Substitutions in a minibinder against gas vesicle synthesis protein GvpL/GvpF

The surface this binder covers on gas vesicle synthesis protein GvpL/GvpF includes part of a helix, some strand residues and several loops, with hydrophobic side chains lying among charged ones and exposed backbone. The binder, 64 residues long, meets it mainly with its first helix and its first and third strands. Nothing here comes from a binding measurement: every structure and every outcome is predicted.

Target sequence: MTLQLYGVVRAGHPRASRTVGWEDLAMVVGEPEPDPAAHLAVVSALVEGGPVLPVRFGTVAEDEDAVRTEVLAPAADTYRADLDRLDGLAEVHVCLRFTEPGSAWRAVRSDVLLSRVAERARDSVALPAGVSADERWAFLVGLGDLLVVRDTVAGLARDDGVQADWLGPLPAYSFLDRRTCSRWSW

Starting binder sequence: SNEIHTQYFHFKYKGVTPKEYKELLNLIEIFFGGEPGATTEVIPYYDPKTDRYDFEYFVRYRYR

Co-folded model of the target and the binder:
């Protein structure tokens, strides 16, 4: 009865295994999933088969009718526009860690290093530095550019005093048109 | 619609390598690191004899 929500796709998405449909849209659904790795694996697999609007981890709906009437129908035009915008694209994260993070030149070095990745991207956004990194950035890139981006990030690690990591392809969590924090919007 | 909802998440990992520790932090930060409405706390425990971490990751997520 209770459904885990993974993401909004076009009806007929080739990698969607279980869906609740409404017109040309579908929500990818499943049994409630407590493991964030499993959730991300489901949504990330969708990215390679077509555009997906990812749902935040931990989002559930009461039943299929709630998915149709409360989630899909009210925002259908917005979802269609966002799916068109994200077609052929994926999110990647680039994380930098500096041996000397307090250096006066760190910001300039970060900008130079990250500009190499940004040249390959359609869009970029700074993410808050987490426990795992001194600099975290999300980049929206073409699926056909993933290997070039990975190689670019690997080249950043050859600079003295910096470690660079890459994670992707990810669904485009950071590049959704968000208006407010809400249960159904991103 | 006007009500504020709160979800809590508590992730607990034991005996992970330093590489696994970093990977698990990155995973959880995909969903919650810097997310509006999310408050997070990480409590690591490193054992130098085994070169392993135990850690807990707490999230309080508030939304409308």

Each variant is built on and compared with the reference, the best design so far, which at first is the starting binder.

The first variant has asparagine in place of Gln7 and tryptophan in place of Phe11 on the binder's first strand, and leucine in place of Ile30 on its helix. Gln7 hydrogen-bonds to the backbone of target Gly58, Phe11 rests on target Pro36 and Phe57, and Ile30 meets target Leu40, Leu167 and Leu170. Per the model, the combination probably lowers affinity. No reliable bound arrangement emerges, and the loss cannot be assigned to any one substitution.

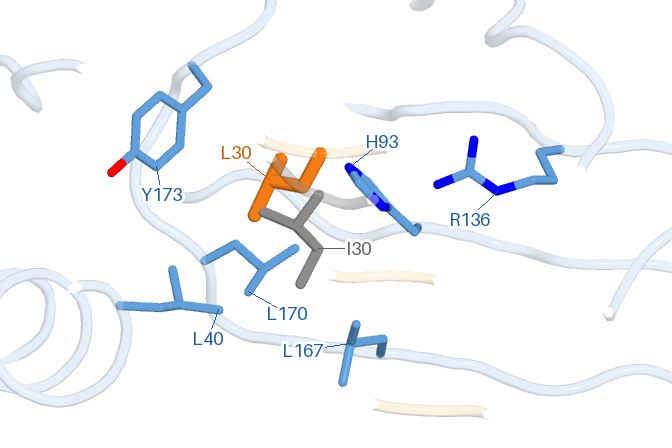
Leucine (orange) in place of binder Ile30 (gray), with target residues in blue, including Leu40, Leu167 and Leu170. In every panel, a dashed line is a polar contact in that particular model; the description keeps to bonds found in a majority of the models.

Asparagine in place of Phe9, on the first strand, removes a ring that lies against target Phe57 and Gly58. From what the model says, this likely diminishes binding. The binder's placement becomes uncertain, plausibly because a small polar amide covers the target's aromatic ring poorly.

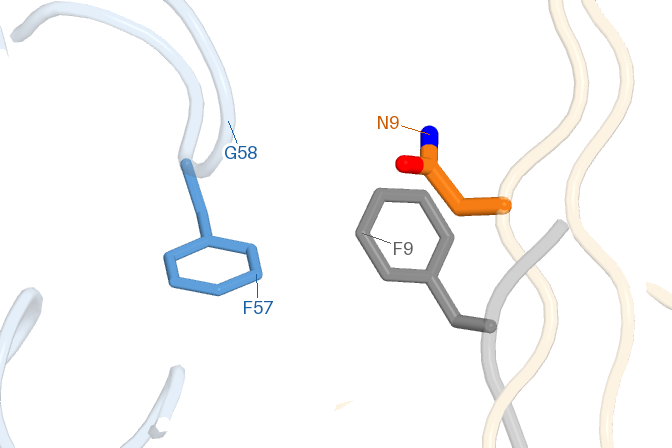
Asparagine in place of binder Phe9, with target Phe57 and Gly58.

Glutamine in place of Ile30 changes the helix where it meets target Leu40, Leu167 and Leu170. The predicted effect is that binding gets weaker. The model settles on no clear complex, but an amide among leucines would presumably shed water without gaining hydrogen bonds in return.

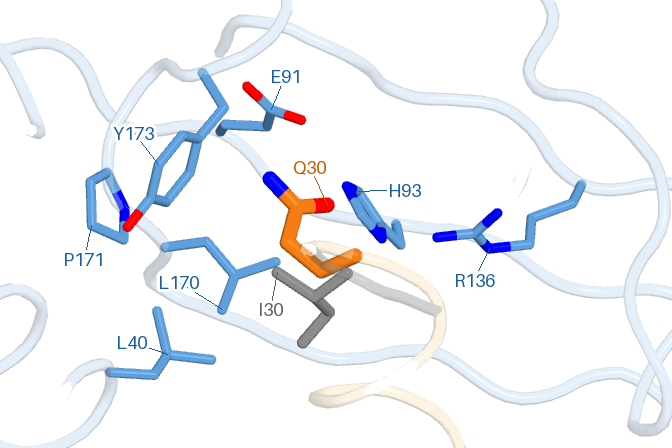
Glutamine in place of binder Ile30, with target Leu40, His93, Leu170 and Tyr173.

Valine in place of Leu27 shortens a helix side chain that touches target Pro36, Ala37 and Leu40. This variant is predicted to bind far more strongly and becomes the reference. Valine keeps the same partners, while binder Ile30 trades target Leu167 for His93. The shorter side chain may let the binder and target helices settle together more comfortably.

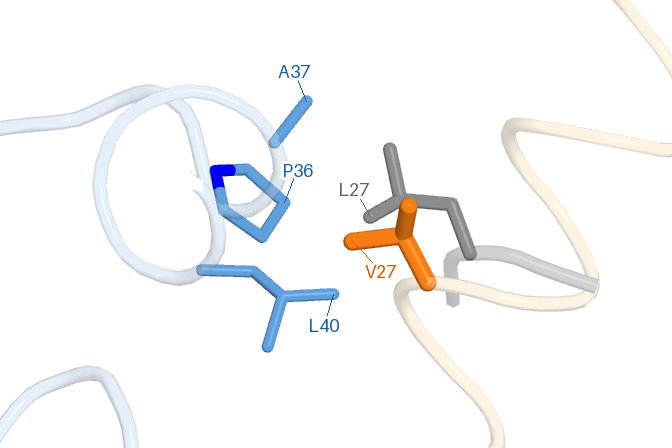
Valine in place of binder Leu27, with target Pro36, Ala37 and Leu40.

Histidine in place of Ile30 puts a ring where the helix now contacts target Leu40, His93, Leu170 and Tyr173. In the model, this keeps affinity about unchanged, so isoleucine stays. Histidine touches target His93, Leu167 and Tyr173; elsewhere, binder Tyr13 hydrogen-bonds to target Asp35 and binder Glu29 meets target Gly130. Packing by the flat ring, together with these additions, may offset the contacts lost.

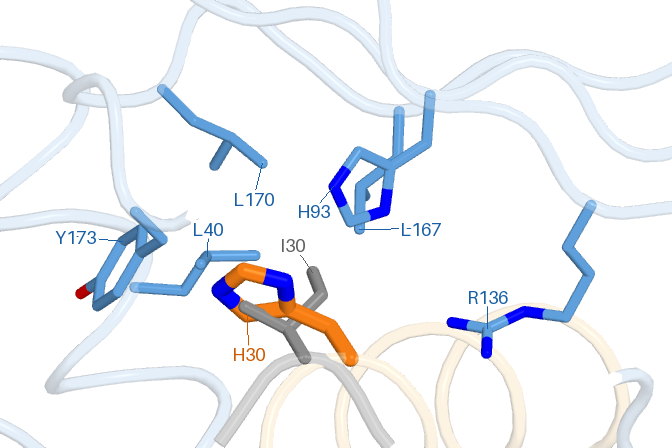
Histidine in place of binder Ile30, with target His93, Leu167 and Tyr173.

Arginine in place of Phe31 replaces a helix residue surrounded by target Pro36, His39, Leu40, Phe57 and Tyr173. In its presence, modelled binding appears greatly diminished. No dependable complex results, and the likely cause is the cost of burying a charge in a largely hydrophobic pocket.

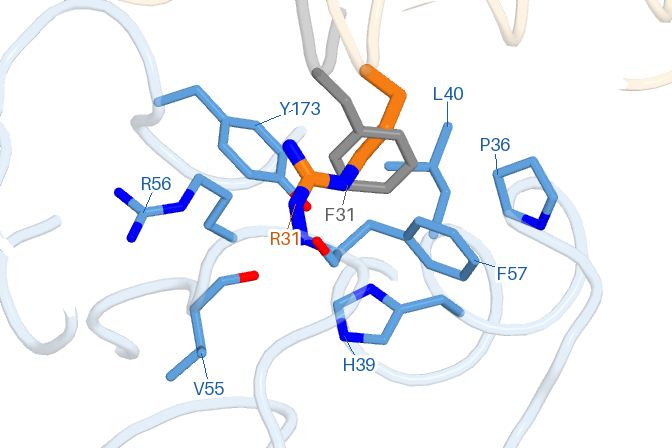
Arginine in place of binder Phe31, with target Pro36, His39, Leu40, Phe57 and Tyr173.

Leucine in place of Phe31 offers that same pocket an aliphatic side chain. Per the model, this probably boosts affinity, and it is carried forward. Leucine keeps the ring's partners except target His39. Binder Asn26 gains contact with target Leu167, binder Glu29 forms a salt bridge with target Arg136, and binder Arg64 pairs its backbone with that of target Cys181. A smaller residue that is still hydrophobic may seat the whole helix better.

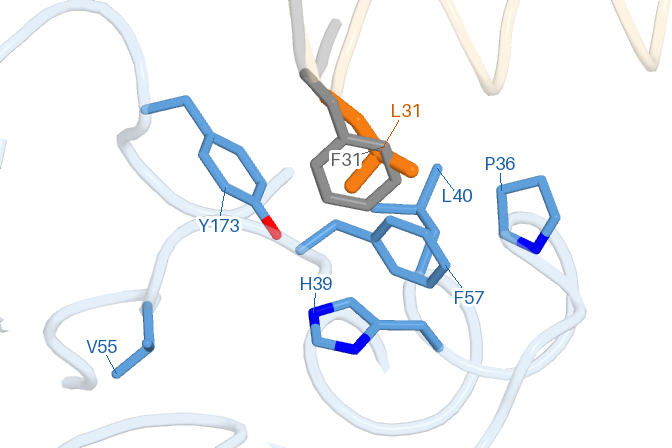
Leucine in place of binder Phe31, with target Pro36, Leu40, Phe57 and Tyr173.

Glutamine in place of the binder's own Pro36 alters a loop residue that leans on target Arg178. The likely effect is that predicted binding gets neither stronger nor weaker, and proline stays. Glutamine only grazes target Arg178 and Cys181, which suggests that the proline's contact contributes little.

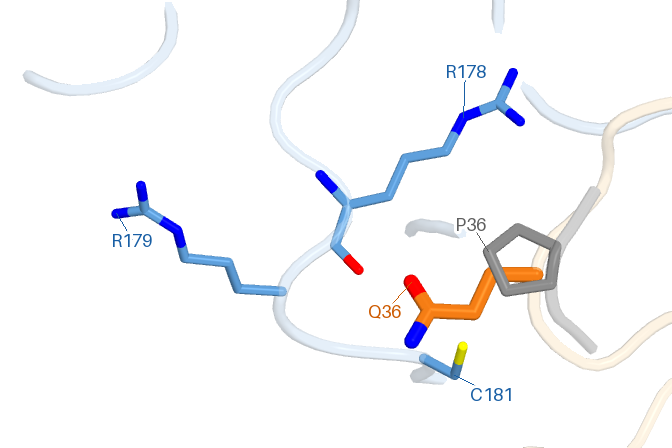
Glutamine in place of binder Pro36, with target Arg178, Arg179 and Cys181.

Lysine in place of Ile30 brings a positive charge to the helix position facing target Leu40, His93, Leu170 and Tyr173. This variant is expected to bind far less strongly. The model cannot place it with confidence. Taken with glutamine and histidine, the result suggests that the site accepts a compact hydrophobe or a ring, but resists flexible polar chains, especially a charged one.

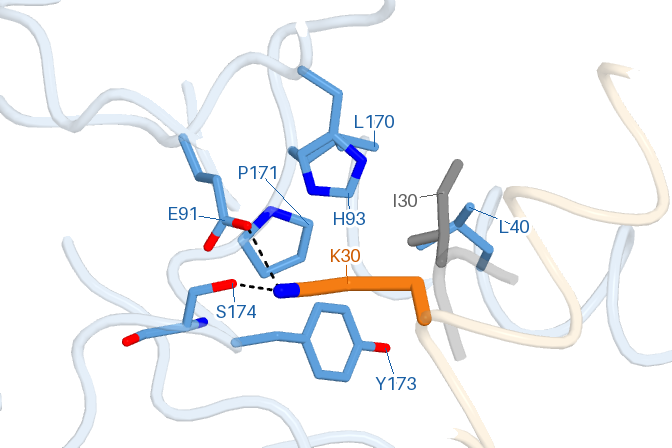
Lysine in place of binder Ile30, with target Leu40, His93, Leu170 and Tyr173.

Aspartate in place of Gln7 replaces the first-strand amide that hydrogen-bonds to the backbone of target Gly58. What this does to the binder is lower its predicted affinity. Aspartate finds no lasting partner, and binder Arg64 loses its backbone bond to target Cys181. A carboxylate cannot donate a hydrogen bond and may be repelled by backbone oxygens nearby.

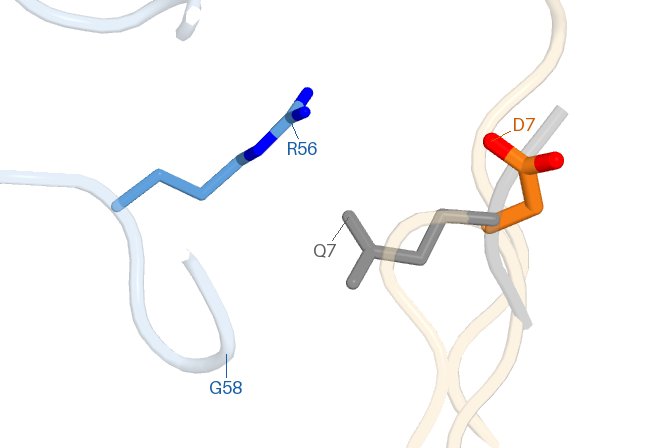
Aspartate in place of binder Gln7, with target Arg56 and Gly58.

Asparagine in place of Gly34 adds a side chain where a binder loop brushes target Pro128 and Arg178. In its presence, computed binding appears unaffected, and glycine stays. The new residue's backbone hydrogen-bonds to target Arg178, perhaps merely replacing a bond to water.

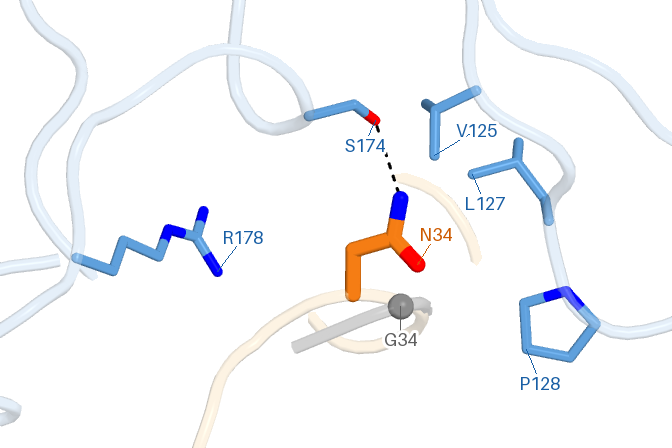
Asparagine in place of binder Gly34, with target Pro128 and Arg178.

Methionine in place of Phe9 puts a flexible chain where the first strand covers target Phe57 and Gly58. Per the model, this probably does not alter affinity, so the reference stands. Methionine keeps only the contact with target Phe57. Given the loss with asparagine, hydrophobic cover seems to matter more here than aromaticity.

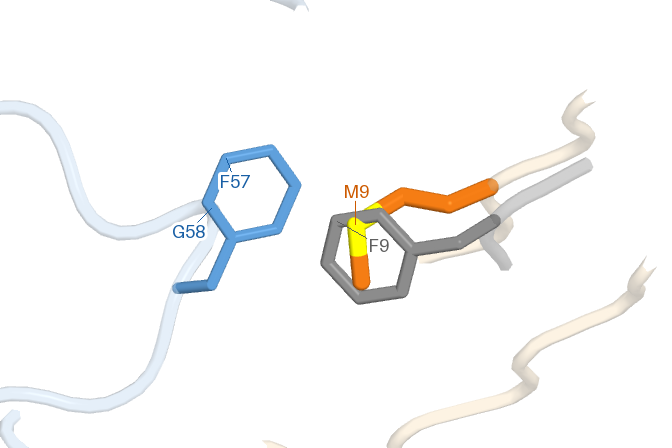
Methionine in place of binder Phe9, with target Phe57 and Gly58.

Arginine in place of Tyr61, on the third strand, replaces a residue that lies against target Arg56 and hydrogen-bonds to it. From what the model says, this likely enhances binding, and the variant becomes the reference. The arginine stays against target Arg56 despite their like charges and hydrogen-bonds to the backbone of target Phe57, while binder Glu35 gains a salt bridge with target Arg56. These new bonds plausibly outweigh the repulsion.

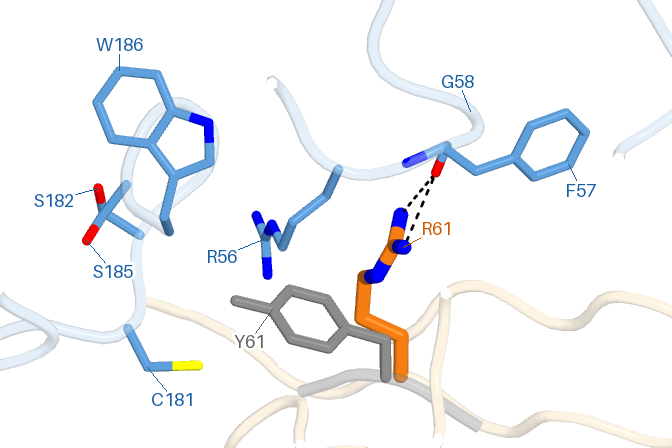
Arginine in place of binder Tyr61, with target Arg56 and Phe57.

The next variant combines leucine in place of Ile28 on the helix, leucine in place of Gly33 in the following loop, and asparagine in place of Arg64 at the binder's end. Ile28 has no consistent target contact, Gly33 skims target Pro128, and Arg64 pairs its backbone with target Cys181 and Arg183. The expected effect is that binding gets stronger, and all three are kept. Leu28 reaches target Pro36, and Leu33 covers target Pro128, Gly130 and Arg136. Asn64 retains only the bond to target Cys181, and binder Leu31 loses touch with target Phe57. The added packing could explain the gain, though no substitution is tested alone.

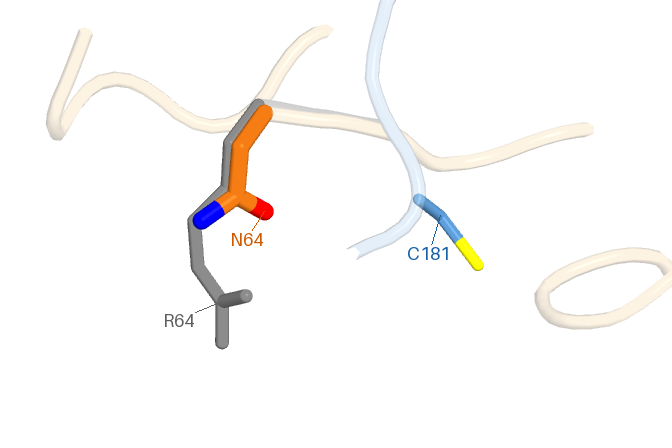
Asparagine in place of binder Arg64, with target Cys181.

Threonine in place of Gln7 shortens the strand residue that bonds to the backbone of target Gly58. In the model, this variant probably binds about as strongly, and glutamine stays. Threonine makes no persistent target contact, so the hydrogen bond looks dispensable. The earlier loss with aspartate may therefore reflect its charge or its poorer fit to a strand.

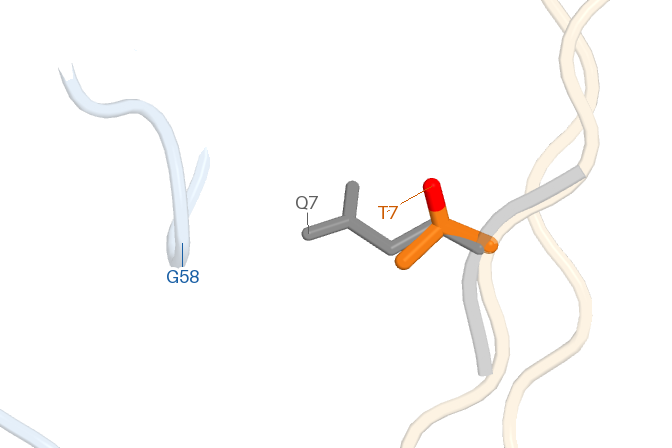
Threonine in place of binder Gln7, with target Gly58.

Glutamate in place of Arg62 reverses the charge of a third-strand residue that scarcely reaches target Cys181. This leaves the binder's predicted affinity essentially unchanged and is not adopted. Glutamate makes the same faint contact, so the position probably lies too far out for its charge to matter.

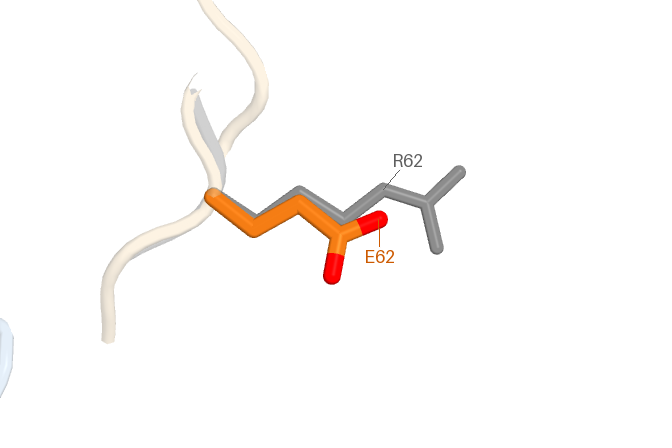
Glutamate in place of binder Arg62, with no target residue near enough to draw.

Leucine in place of Asn64 changes the terminal residue, whose backbone pairs with target Cys181. In its presence, modelled binding appears unaffected, and asparagine stays. The same bond persists, as is reasonable for an interaction that does not use the side chain.

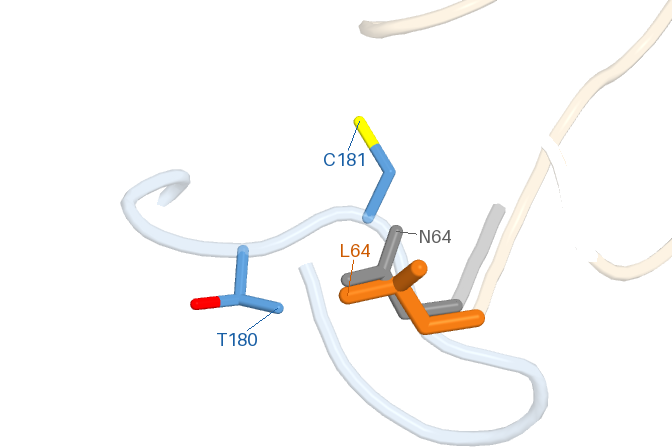
Leucine in place of binder Asn64, with target Thr180 and Cys181.

Isoleucine in place of Leu33 moves the branch point of the loop side chain that covers target Pro128, Gly130 and Arg136. Per the model, this probably does not alter affinity, and leucine stays. Isoleucine keeps target Pro128 and Gly130, binder Glu29 picks up target Gly130, and binder Ile30 loses target Tyr173. Either hydrophobic shape seems to serve.

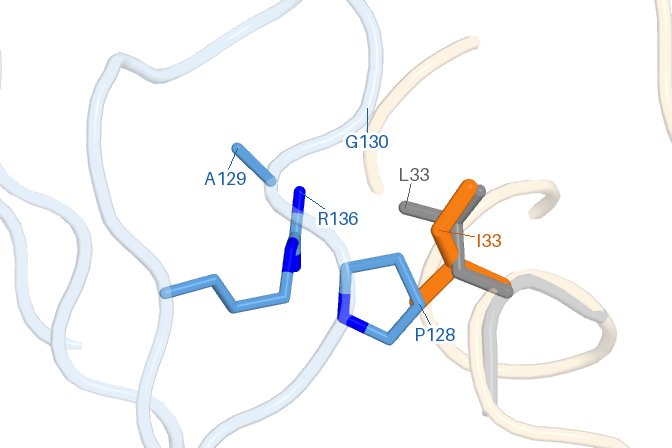
Isoleucine in place of binder Leu33, with target Pro128, Gly130 and Arg136.

The best design overall is the reference as it now stands, carrying Val27, Leu28, Leu31, Leu33, Arg61 and Asn64. It is predicted to bind far more strongly than the starting binder, and its interface is modelled with confidence.

Final binder sequence: SNEIHTQYFHFKYKGVTPKEYKELLNVLEILFLGEPGATTEVIPYYDPKTDRYDFEYFVRRRYN

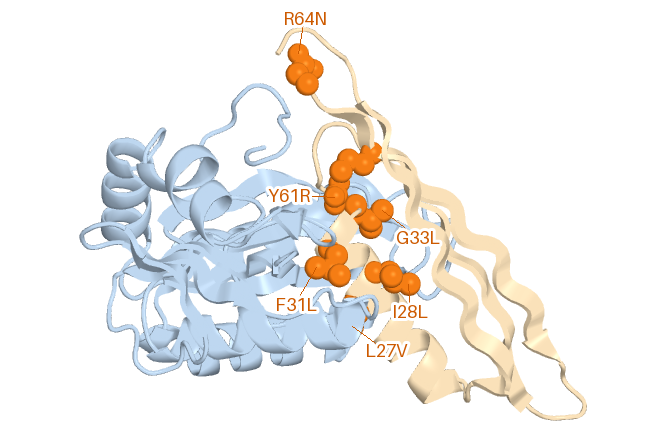
The final complex, with the target in pale blue, the binder in pale orange and the side chains that differ from the start as orange spheres.

The predictions favor a binder whose helix lays modestly sized hydrophobic side chains on the patch around target Pro36, Leu40 and Tyr173: valine at position 27, isoleucine at 30 (with histidine tolerated) and leucine at 31. Leucines at binder positions 28 and 33 extend that packing, although they are favored only as part of a combination. On the first strand, position 9 suits phenylalanine or methionine against target Phe57, which binder Phe11 and Phe32 also cover.

Around this core, the predictions favor binder Arg61 bonding to the target backbone, along with salt bridges from binder Glu29 and Glu35 to target Arg136 and Arg56, respectively. Binder positions 34, 36, 62 and 64 appear indifferent to the single substitutions tried, and position 7 accepts glutamine or threonine. The choices the predictions argue against are aspartate at 7, asparagine at 9, glutamine at 30 and, above all, a positive charge in the hydrophobic center at 30 or 31.